# Nanobody variants against a plasmid stabilization system protein

The target is a plasmid stabilization system protein from Pseudomonadota.

Target sequence: MTRVRILEQAAEEAIEAAAWYECERPGLGAEFAQAIEAALDLLEEEIVPLTNLPGQAGREGAKRLVLSRFPYDIIVRQQPEELIVIAVAHHSRRPGYWRKRLRT

Starting nanobody, numbered sequentially along the chain: QVQLQESGGGLVQAGGSLRLSCAASGSISGINWMGWYRQAPGKEREFVAAIYKSGSISYRDSVKGRFTISRDNAKNTVYLQMNSLKPEDTAVYYCAALTFKDNSVYWYWGQGTQVTVSS

The two are predicted to dock like this:
Amino acid sequence: MTRVRILEQAAEEAIEAAAWYECERPGLGAEFAQAIEAALDLLEEEIVPLTNLPGQAGREGAKRLVLSRFPYDIIVRQQPEELIVIAVAHHSRRPGYWRKRLRT
Amino acid sequence: QVQLQESGGGLVQAGGSLRLSCAASGSISGINWMGWYRQAPGKEREFVAAIYKSGSISYRDSVKGRFTISRDNAKNTVYLQMNSLKPEDTAVYYCAALTFKDNSVYWYWGQGTQVTVSS
């Protein structure tokens, strides 16, 4: 088990996405929320493949987990004793818009 | 265990105003987001406006400048001031609250309040 912590900005992104999916179809927001919860639980168990990000972000410890049902990445900052979720990023967002969160 | 109670709906003529209220009770300390959706007959539910715990605010484009969301933290109540109402704003308005706790998003809805704008 590793400690997983979530930045407020990432939690807000998850909430905003869940709210948006509920507009698409009743109950779809709950399905998105369940996918996020399952992914974060797997991060805690250290049993999911994390992909190093390219370039300077990867050198600063950035890794990602791709959600299977939704066009989102969970971006984490690897720390010695914890993972910090810094973004719940829709694939259409500008790549690396979360880079400043690596230093917080 | 969040309960939401809407009020303030009604019938109003085009160009008029209404103020909706949504009072939150129960386990409210974890609310990260409160907002309004609306649904007209035969249409999909759509986002209207929201306010985050941080104070950040979002609006649907079609209501910007006419609707204002605000919050009274002492009363745990969110308001939607609706000005310059149009017949197209006719819908049931639902308050919603979302929390993020223990790696989960929790979703709560009010029962809805009818807003009818006559021409």
């Amino acid at each position: 088990m590793t400690r997983v912590r979530i930045l407020e900005q990432a939690a807000e992104e998850a909430i905003e996405a869940a709210a948006w999916y509920e507009c698409e179809r009743p109950g779809l927001g709950a399905e998105f929320a369940q996918a996020i919860e399952a992914a974060l639980d797997l991060l805690e168990e250290e049993i999911v493949p994390l992909t190093n990000l390219p370039g300077q972000a990867g050198r600063e410890g950035a890794k990602r987990l791709v959600l299977s049902r939704f066009p989102y990445d969970i971006i984490v900052r690897q720390q010695p004793e914890e993972l910090i979720v810094i973004a719940v990023a829709h694939h259409s967002r500008r790549p690396g818009y979360w880079r400043k969160r690596l230093r917080t | 265990q969040v309960q939401l109670q809407e009020s303030g709906g009604g019938l109003v003529q085009a160009g008029g105003s209404l103020r909706l209220s949504c009072a939150a009770s129960g386990s409210i300390s974890g609310i990260n987001w409160m907002g309004w959706y609306r649904q007209a007959p035969g249409k999909e539910r759509e986002f209207v406006a929201a306010i985050y715990k941080s104070g950040s605010i979002s609006y649907r484009d079609s209501v910007k400048g006419r609707f204002t969301i605000s919050r009274d933290n002492a009363k745990n109540t969110v308001y939607l001031q609706m000005n310059s109402l149009k017949p197209e704003d006719t819908a049931v308005y639902y308050c919603a609250a979302l929390t993020f706790k223990d790696n989960s998003v929790y979703w709560y809805w009010g029962q809805g309040t009818q807003v009818t704008v006559s021409s």

All structures and binding changes described here are computational predictions, and none has been checked by measurement.

## Trial 1

Problem: Binder N103, in the CDR3 loop, rests against target L40 and hydrogen bonds to D41 and E44. What does N to G at position 103 do?

Solution: Predicted affinity falls sharply, and the starting design remains the parent sequence. No reliable bound structure emerges. Glycine has no side chain to make these contacts and may also loosen the loop.

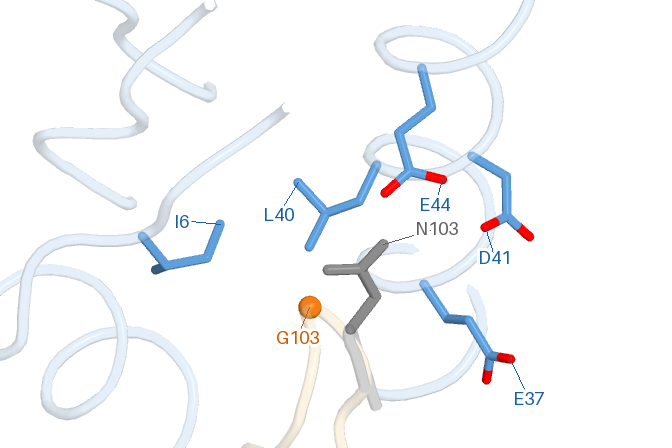
N to G at position 103 near target L40, D41 and E44, with the old side chain gray, the new residue orange and the target blue. Each close-up shows one of several predicted models, with close polar atoms joined by dashes; the text follows the consensus of the predictions, so the two can differ.

## Trial 2

Problem: Binder N32 in CDR1 touches target I15, and binder L98 in CDR3 touches I15 and A19. What follows from N to L at position 32 with L to V at position 98?

Solution: Predicted affinity decreases greatly, so neither mutation is kept. The binder cannot be placed with confidence. Valine may fall short of the target helix, or leucine may fit poorly at 32; the pair does not separate these possibilities.

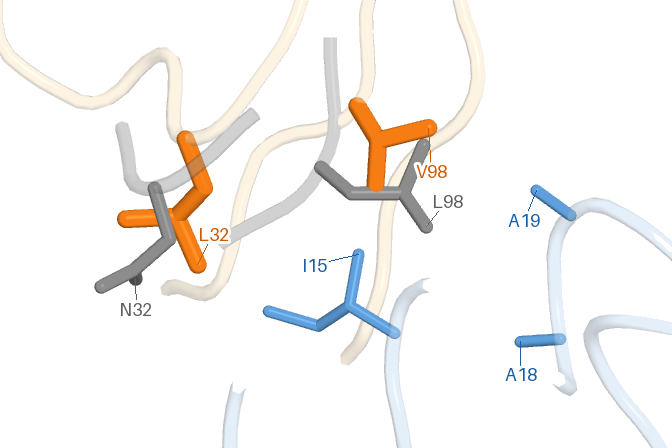
N to L at position 32 and L to V at position 98, beside target I15, A18 and A19.

## Trial 3

Problem: Binder Y52 in CDR2 grazes target E12 and E16, while binder F100 in CDR3 nestles among I6, A11, A14 and I15. How does Y to W at position 52 with F to L at position 100 fare?

Solution: The pair is predicted to be strongly deleterious and is dropped. The bound arrangement is uncertain. Leucine may underfill the nonpolar patch beneath the phenyl ring, though the bulkier tryptophan could also contribute.

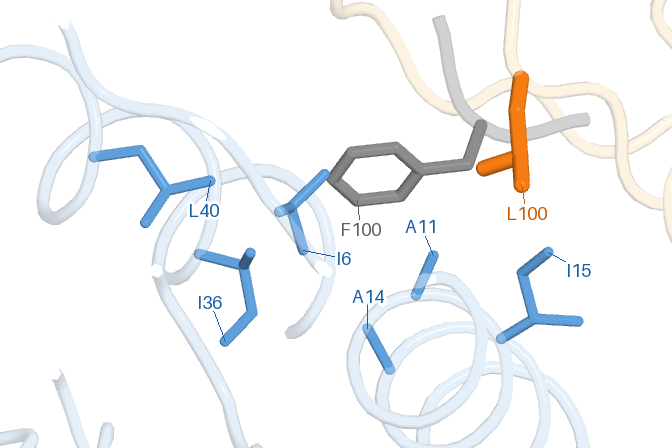
F to L at position 100, overlaid on the parent pose, among target I6, A11, A14 and I15.

## Trial 4

Problem: Binder F100 covers the patch around target I6 and I15, and binder N103 reaches L40, D41 and E44. What happens with F to V at position 100 and N to S at position 103?

Solution: Predicted affinity falls steeply, and the parent sequence stands. There is no dependable complex to inspect. Both side chains shrink, plausibly weakening two neighboring footholds at once.

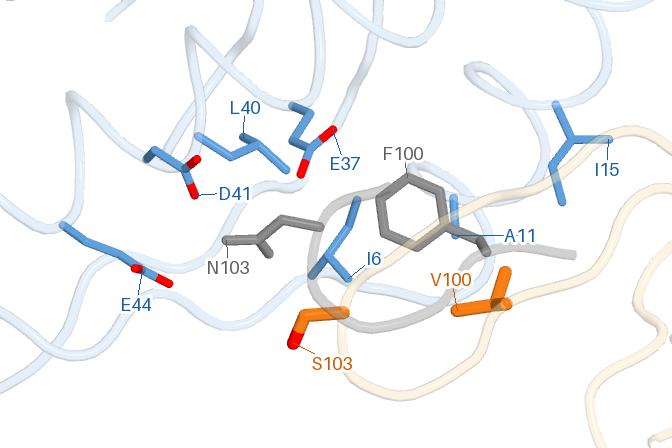
F to V at position 100 and N to S at position 103, overlaid on the parent pose, near target I6, I15, L40 and E44.

## Trial 5

Problem: The same binder residues, facing target I15 and L40 respectively, change again. What results from F to I at position 100 with N to S at position 103?

Solution: A large decrease in predicted affinity rules out this pair. Its binding geometry is unresolved. Isoleucine is larger than valine but lacks a flat aromatic face; the serine could equally account for the loss.

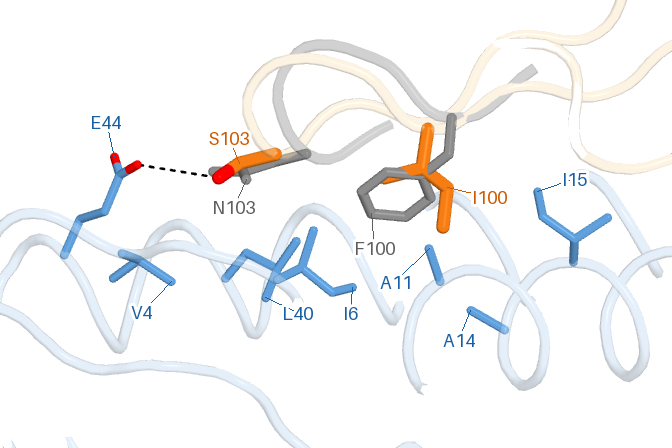
F to I at position 100 and N to S at position 103, near target I6, A14, I15 and L40.

## Trial 6

Problem: Binder N103 hydrogen bonds to target D41 and E44. What does N to S at position 103 do alone?

Solution: The mutation is predicted to be highly deleterious and is discarded. No convincing pose is found. Serine is polar but probably too short to span L40 and the two acids. Because it suffices for a large loss, trials 4 and 5 say little about position 100.

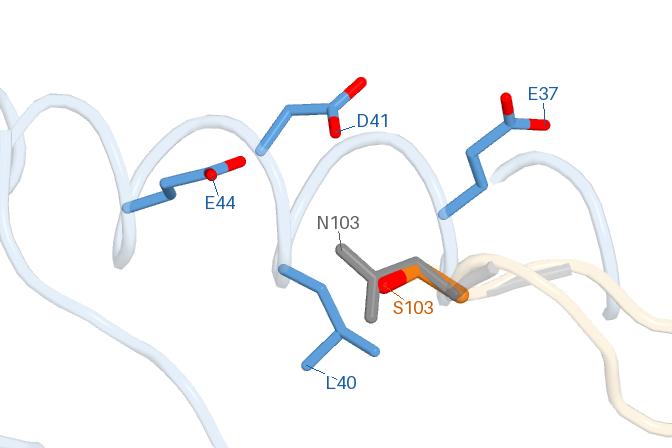
N to S at position 103, beside target E37, L40, D41 and E44.

## Trial 7

Problem: Binder W33 in CDR1 lies against target I15 and A19, and binder N103 meets L40, D41 and E44. What comes of W to Y at position 33 with N to Y at position 103?

Solution: Predicted affinity rises, and this variant becomes the parent sequence. Y33 keeps the same partners. Y103 contacts target V4, E37, L40, D41 and E44, hydrogen bonding to E44 and the V4 backbone, while binder S104 stops packing against E37. Tyrosine's reach from helix to strand is a likely benefit, although neither mutation is tested alone.

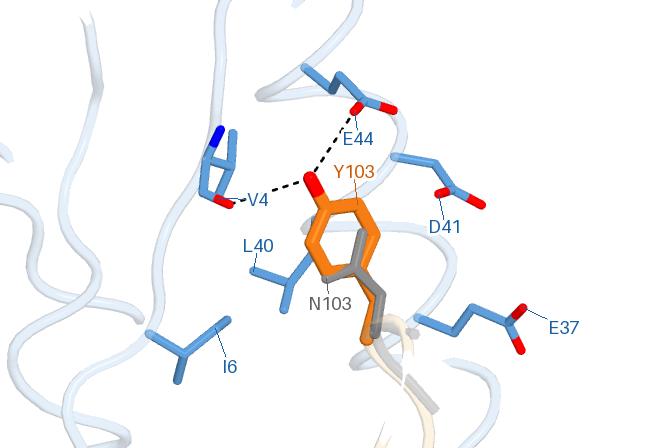
N to Y at position 103, among target V4, E37, L40, D41 and E44.

## Trial 8

Problem: Binder S104 in CDR3 now hydrogen bonds to target E37. What is the effect of S to D at position 104?

Solution: Predicted affinity decreases sharply, so serine stays. The complex cannot be modelled reliably. Aspartate would put a negative charge beside the glutamate, probably replacing a hydrogen bond with repulsion.

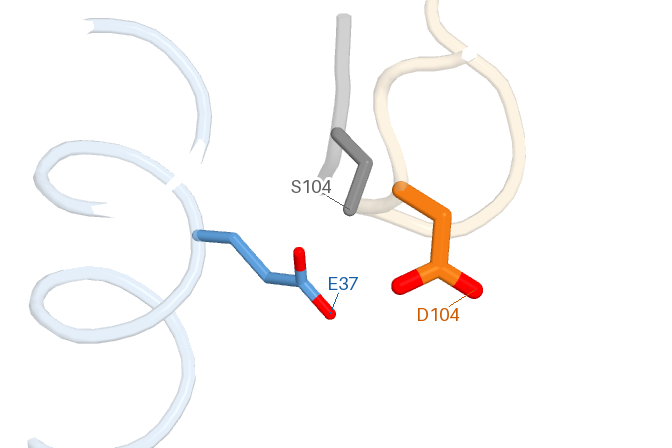
S to D at position 104, next to target E37.

## Trial 9

Problem: Given that same hydrogen bond from binder S104 to target E37, how does S to R at position 104 fare?

Solution: Predicted affinity falls, and the parent sequence is unchanged. Arginine lies against E37 and forms a salt bridge with it, but binder F100 loses target I36 and binder Y103 loses D41. Accommodating the long side chain may cost more in nearby packing than the charge pair returns.

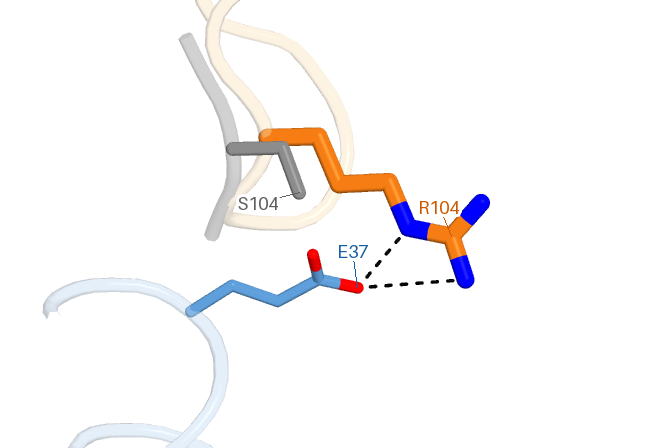
S to R at position 104, next to target E37.

## Trial 10

Problem: Binder F100 contacts target I6, A11, A14, I15 and I36. What does F to H at position 100 do?

Solution: Histidine is predicted to be strongly deleterious, and phenylalanine is retained. No trustworthy pose results. All five partners are nonpolar, so a smaller, polar ring probably suits them poorly despite being aromatic.

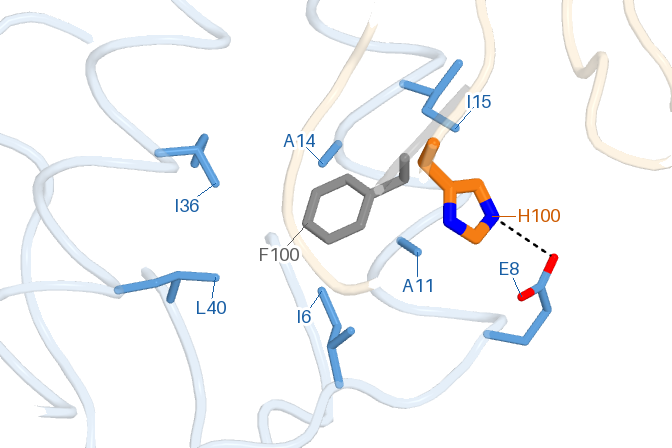
F to H at position 100, among target I6, A11, A14, I15 and I36.

## Trial 11

Problem: Binder Y103 spans target V4 to L40 and E44, while binder V105 in CDR3 touches I15, A18 and A33. What follows from Y to L at position 103 with V to M at position 105?

Solution: Predicted affinity increases, and both mutations enter the parent sequence. L103 packs against target V4, I6, L40 and E44 without tyrosine's hydrogen bonds, and M105 meets A14, I15 and A33. Binder Y37, R45 and F100 gain contacts with target E22, P26 and L40, respectively. A better nonpolar fit may outweigh the lost bonds, though the credit cannot be divided.

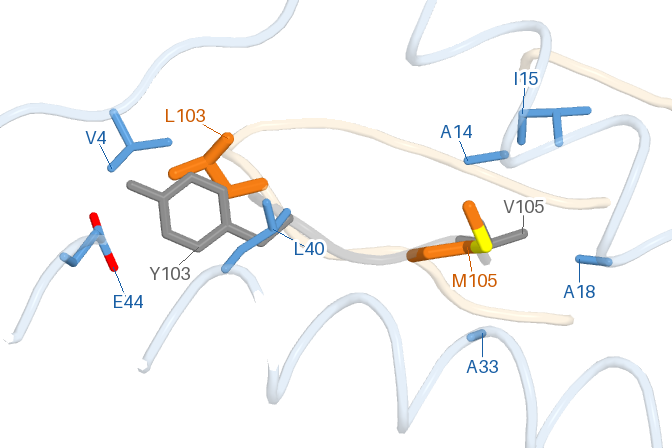
Y to L at position 103 and V to M at position 105, near target V4, A14, I15, A33 and L40.

## Trial 12

Problem: Binder Y33 touches target I15 and A19, and binder L103 touches V4, I6, L40 and E44. What happens with Y to W at position 33 and L to S at position 103?

Solution: Predicted affinity falls a long way, and the pair is set aside. W33 keeps both partners, but S103 reaches only L40. The binder's E44 and R45 lose target P26, and its W107 loses A19. In light of trial 6, the short serine is the likelier cause.

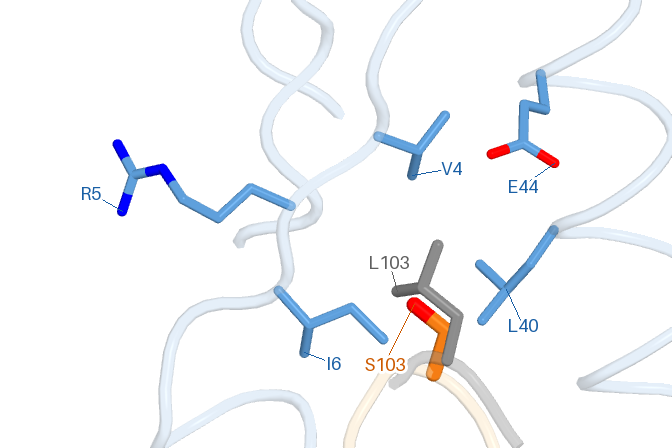
L to S at position 103, beside target V4, I6, L40 and E44.

## Trial 13

Problem: Binder M105 sits against target A14, I15 and A33. What results from M to D at position 105?

Solution: Predicted affinity decreases greatly, so methionine remains. The binder's placement is uncertain. Burying a carboxylate between these nonpolar helix faces would likely strip away its water without supplying a polar partner.

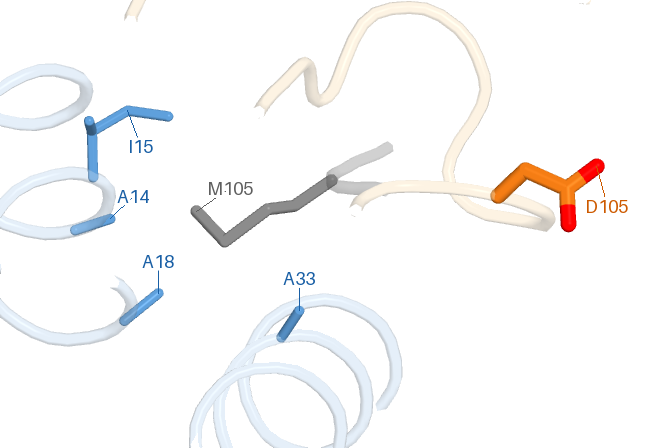
M to D at position 105, overlaid on the parent pose, near target A14, I15, A18 and A33.

## Trial 14

Problem: Binder Y52 now leans on target I15 and E16, and binder L98 also touches I15. How does Y to R at position 52 with L to I at position 98 fare?

Solution: The combination is predicted to be very deleterious and is not kept. R52 forms a salt bridge with E16 but leaves I15, which I98 still touches. Binder M105 gains target A18, while binder R45 loses P26 and W107 loses A30 and its hydrogen bond to the G29 backbone. Either mutation might shift how the binder sits.

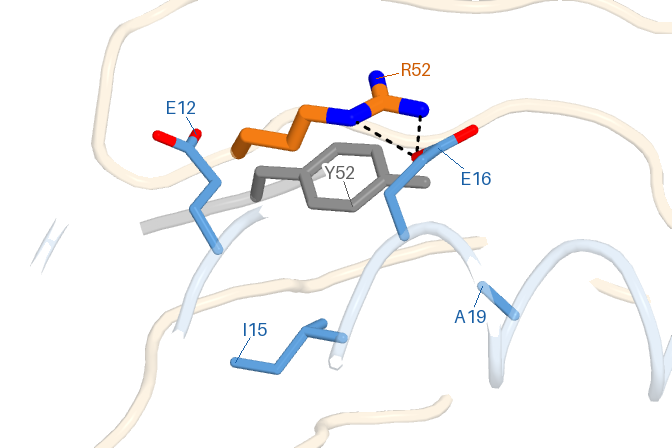
Y to R at position 52, near target E12, I15, E16 and A19.

## Trial 15

Problem: Binder W107 in CDR3 covers target A18, A19, E22, G29 and A30 and hydrogen bonds to the G29 backbone. What does W to Y at position 107 do?

Solution: Predicted affinity falls sharply, and tryptophan stays. Tyrosine hydrogen bonds to the A18 backbone instead but packs only against G29 and A30, and binder W109 loses target E22. The broader indole ring seems better able to span the two helices.

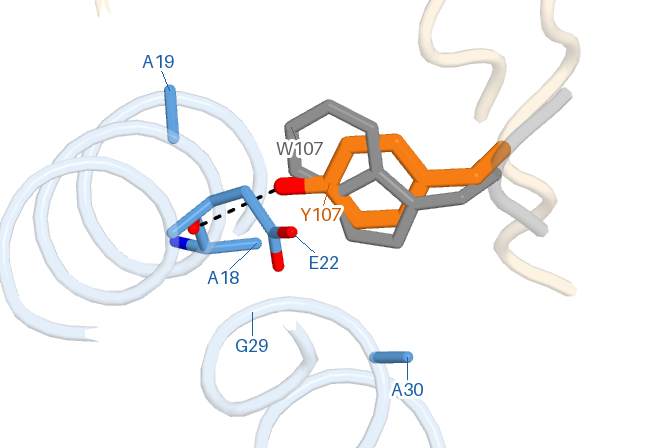
W to Y at position 107, among target A18, A19, E22, G29 and A30.

## Trial 16

Problem: Binder Y106 in CDR3 makes only glancing contact with target E37. What is the effect of Y to K at position 106?

Solution: The mutation is predicted to be beneficial and joins the parent sequence. K106 forms a salt bridge with E37, while binder M105 gains contact with target I36 and a hydrogen bond from its own backbone to E37. Unlike arginine at 104, lysine here appears to pair with the acid at little cost to packing.

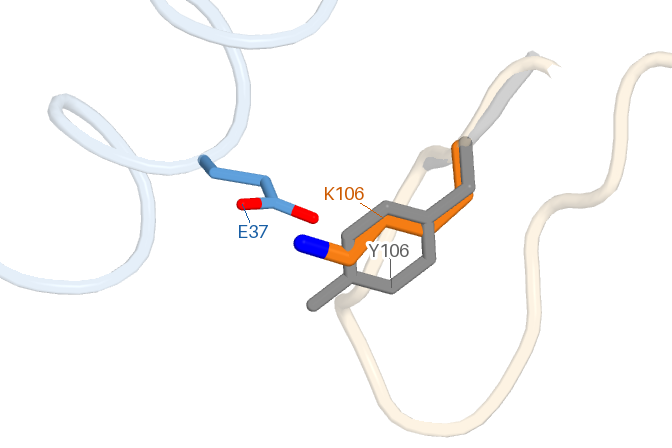
Y to K at position 106, next to target E37.

## Trial 17

Problem: Binder L103 touches target V4, L40 and E44, while binder M105 contacts A14, I15, A33, I36 and, through its backbone, E37. What comes of L to R at position 103 with M to F at position 105?

Solution: Predicted affinity decreases steeply, and neither mutation is carried forward. R103 forms salt bridges with target D41 and E44 and hydrogen bonds to the L40 backbone, but leaves V4. F105 adds packing against A18 and E37. However, binder K106 loses its salt bridge and W107 loses its hold on target G29. The larger side chains may displace their neighbors, though either could be responsible.

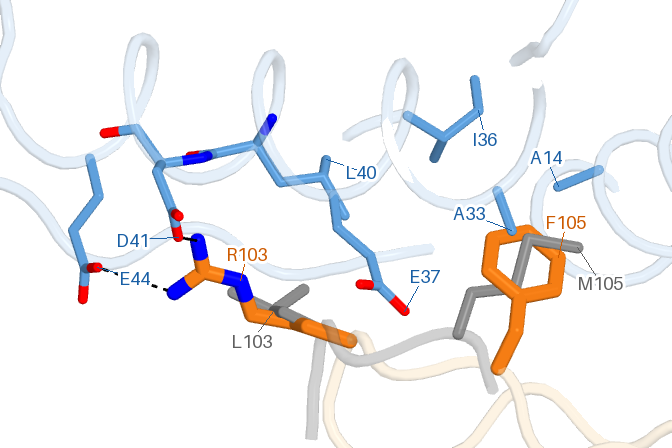
L to R at position 103 and M to F at position 105, near target A33, E37, L40, D41 and E44.

## The highest-ranked design

The variant from trial 16 ranks best, with predicted affinity far above the start. It carries W to Y at position 33, N to L at position 103, V to M at position 105 and Y to K at position 106.

Final sequence: QVQLQESGGGLVQAGGSLRLSCAASGSISGINYMGWYRQAPGKEREFVAAIYKSGSISYRDSVKGRFTISRDNAKNTVYLQMNSLKPEDTAVYYCAALTFKDLSMKWYWGQGTQVTVSS

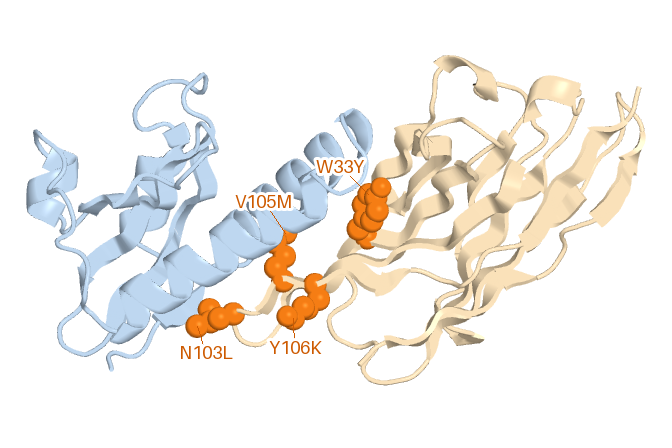
The final complex, with the target pale blue, the binder pale orange and side chains that differ from the start as orange spheres.

## What this target wants from a binder

The predictions favor a CDR3 that lays nonpolar side chains across the target's helices. They prefer phenylalanine at 100 for the patch around target I6, I15 and I36, and tryptophan at 107 between A18 and G29. Position 103 does best with enough reach for target V4 and L40, ideally as leucine paired with a flexible methionine at 105. Target E37 is best served by a small serine at 104 and a positive lysine at 106.

Around this core, binder N32, Y33, Y52 and L98 cover target I15 and A19, while framework residues meet E22, C23 and P26.

The predictions disfavor glycine or serine at 103, histidine at 100, aspartate at 104 or 105, and tyrosine at 107. They also disfavor salt bridges that come at the expense of neighboring contacts, as happens in each arginine variant tried.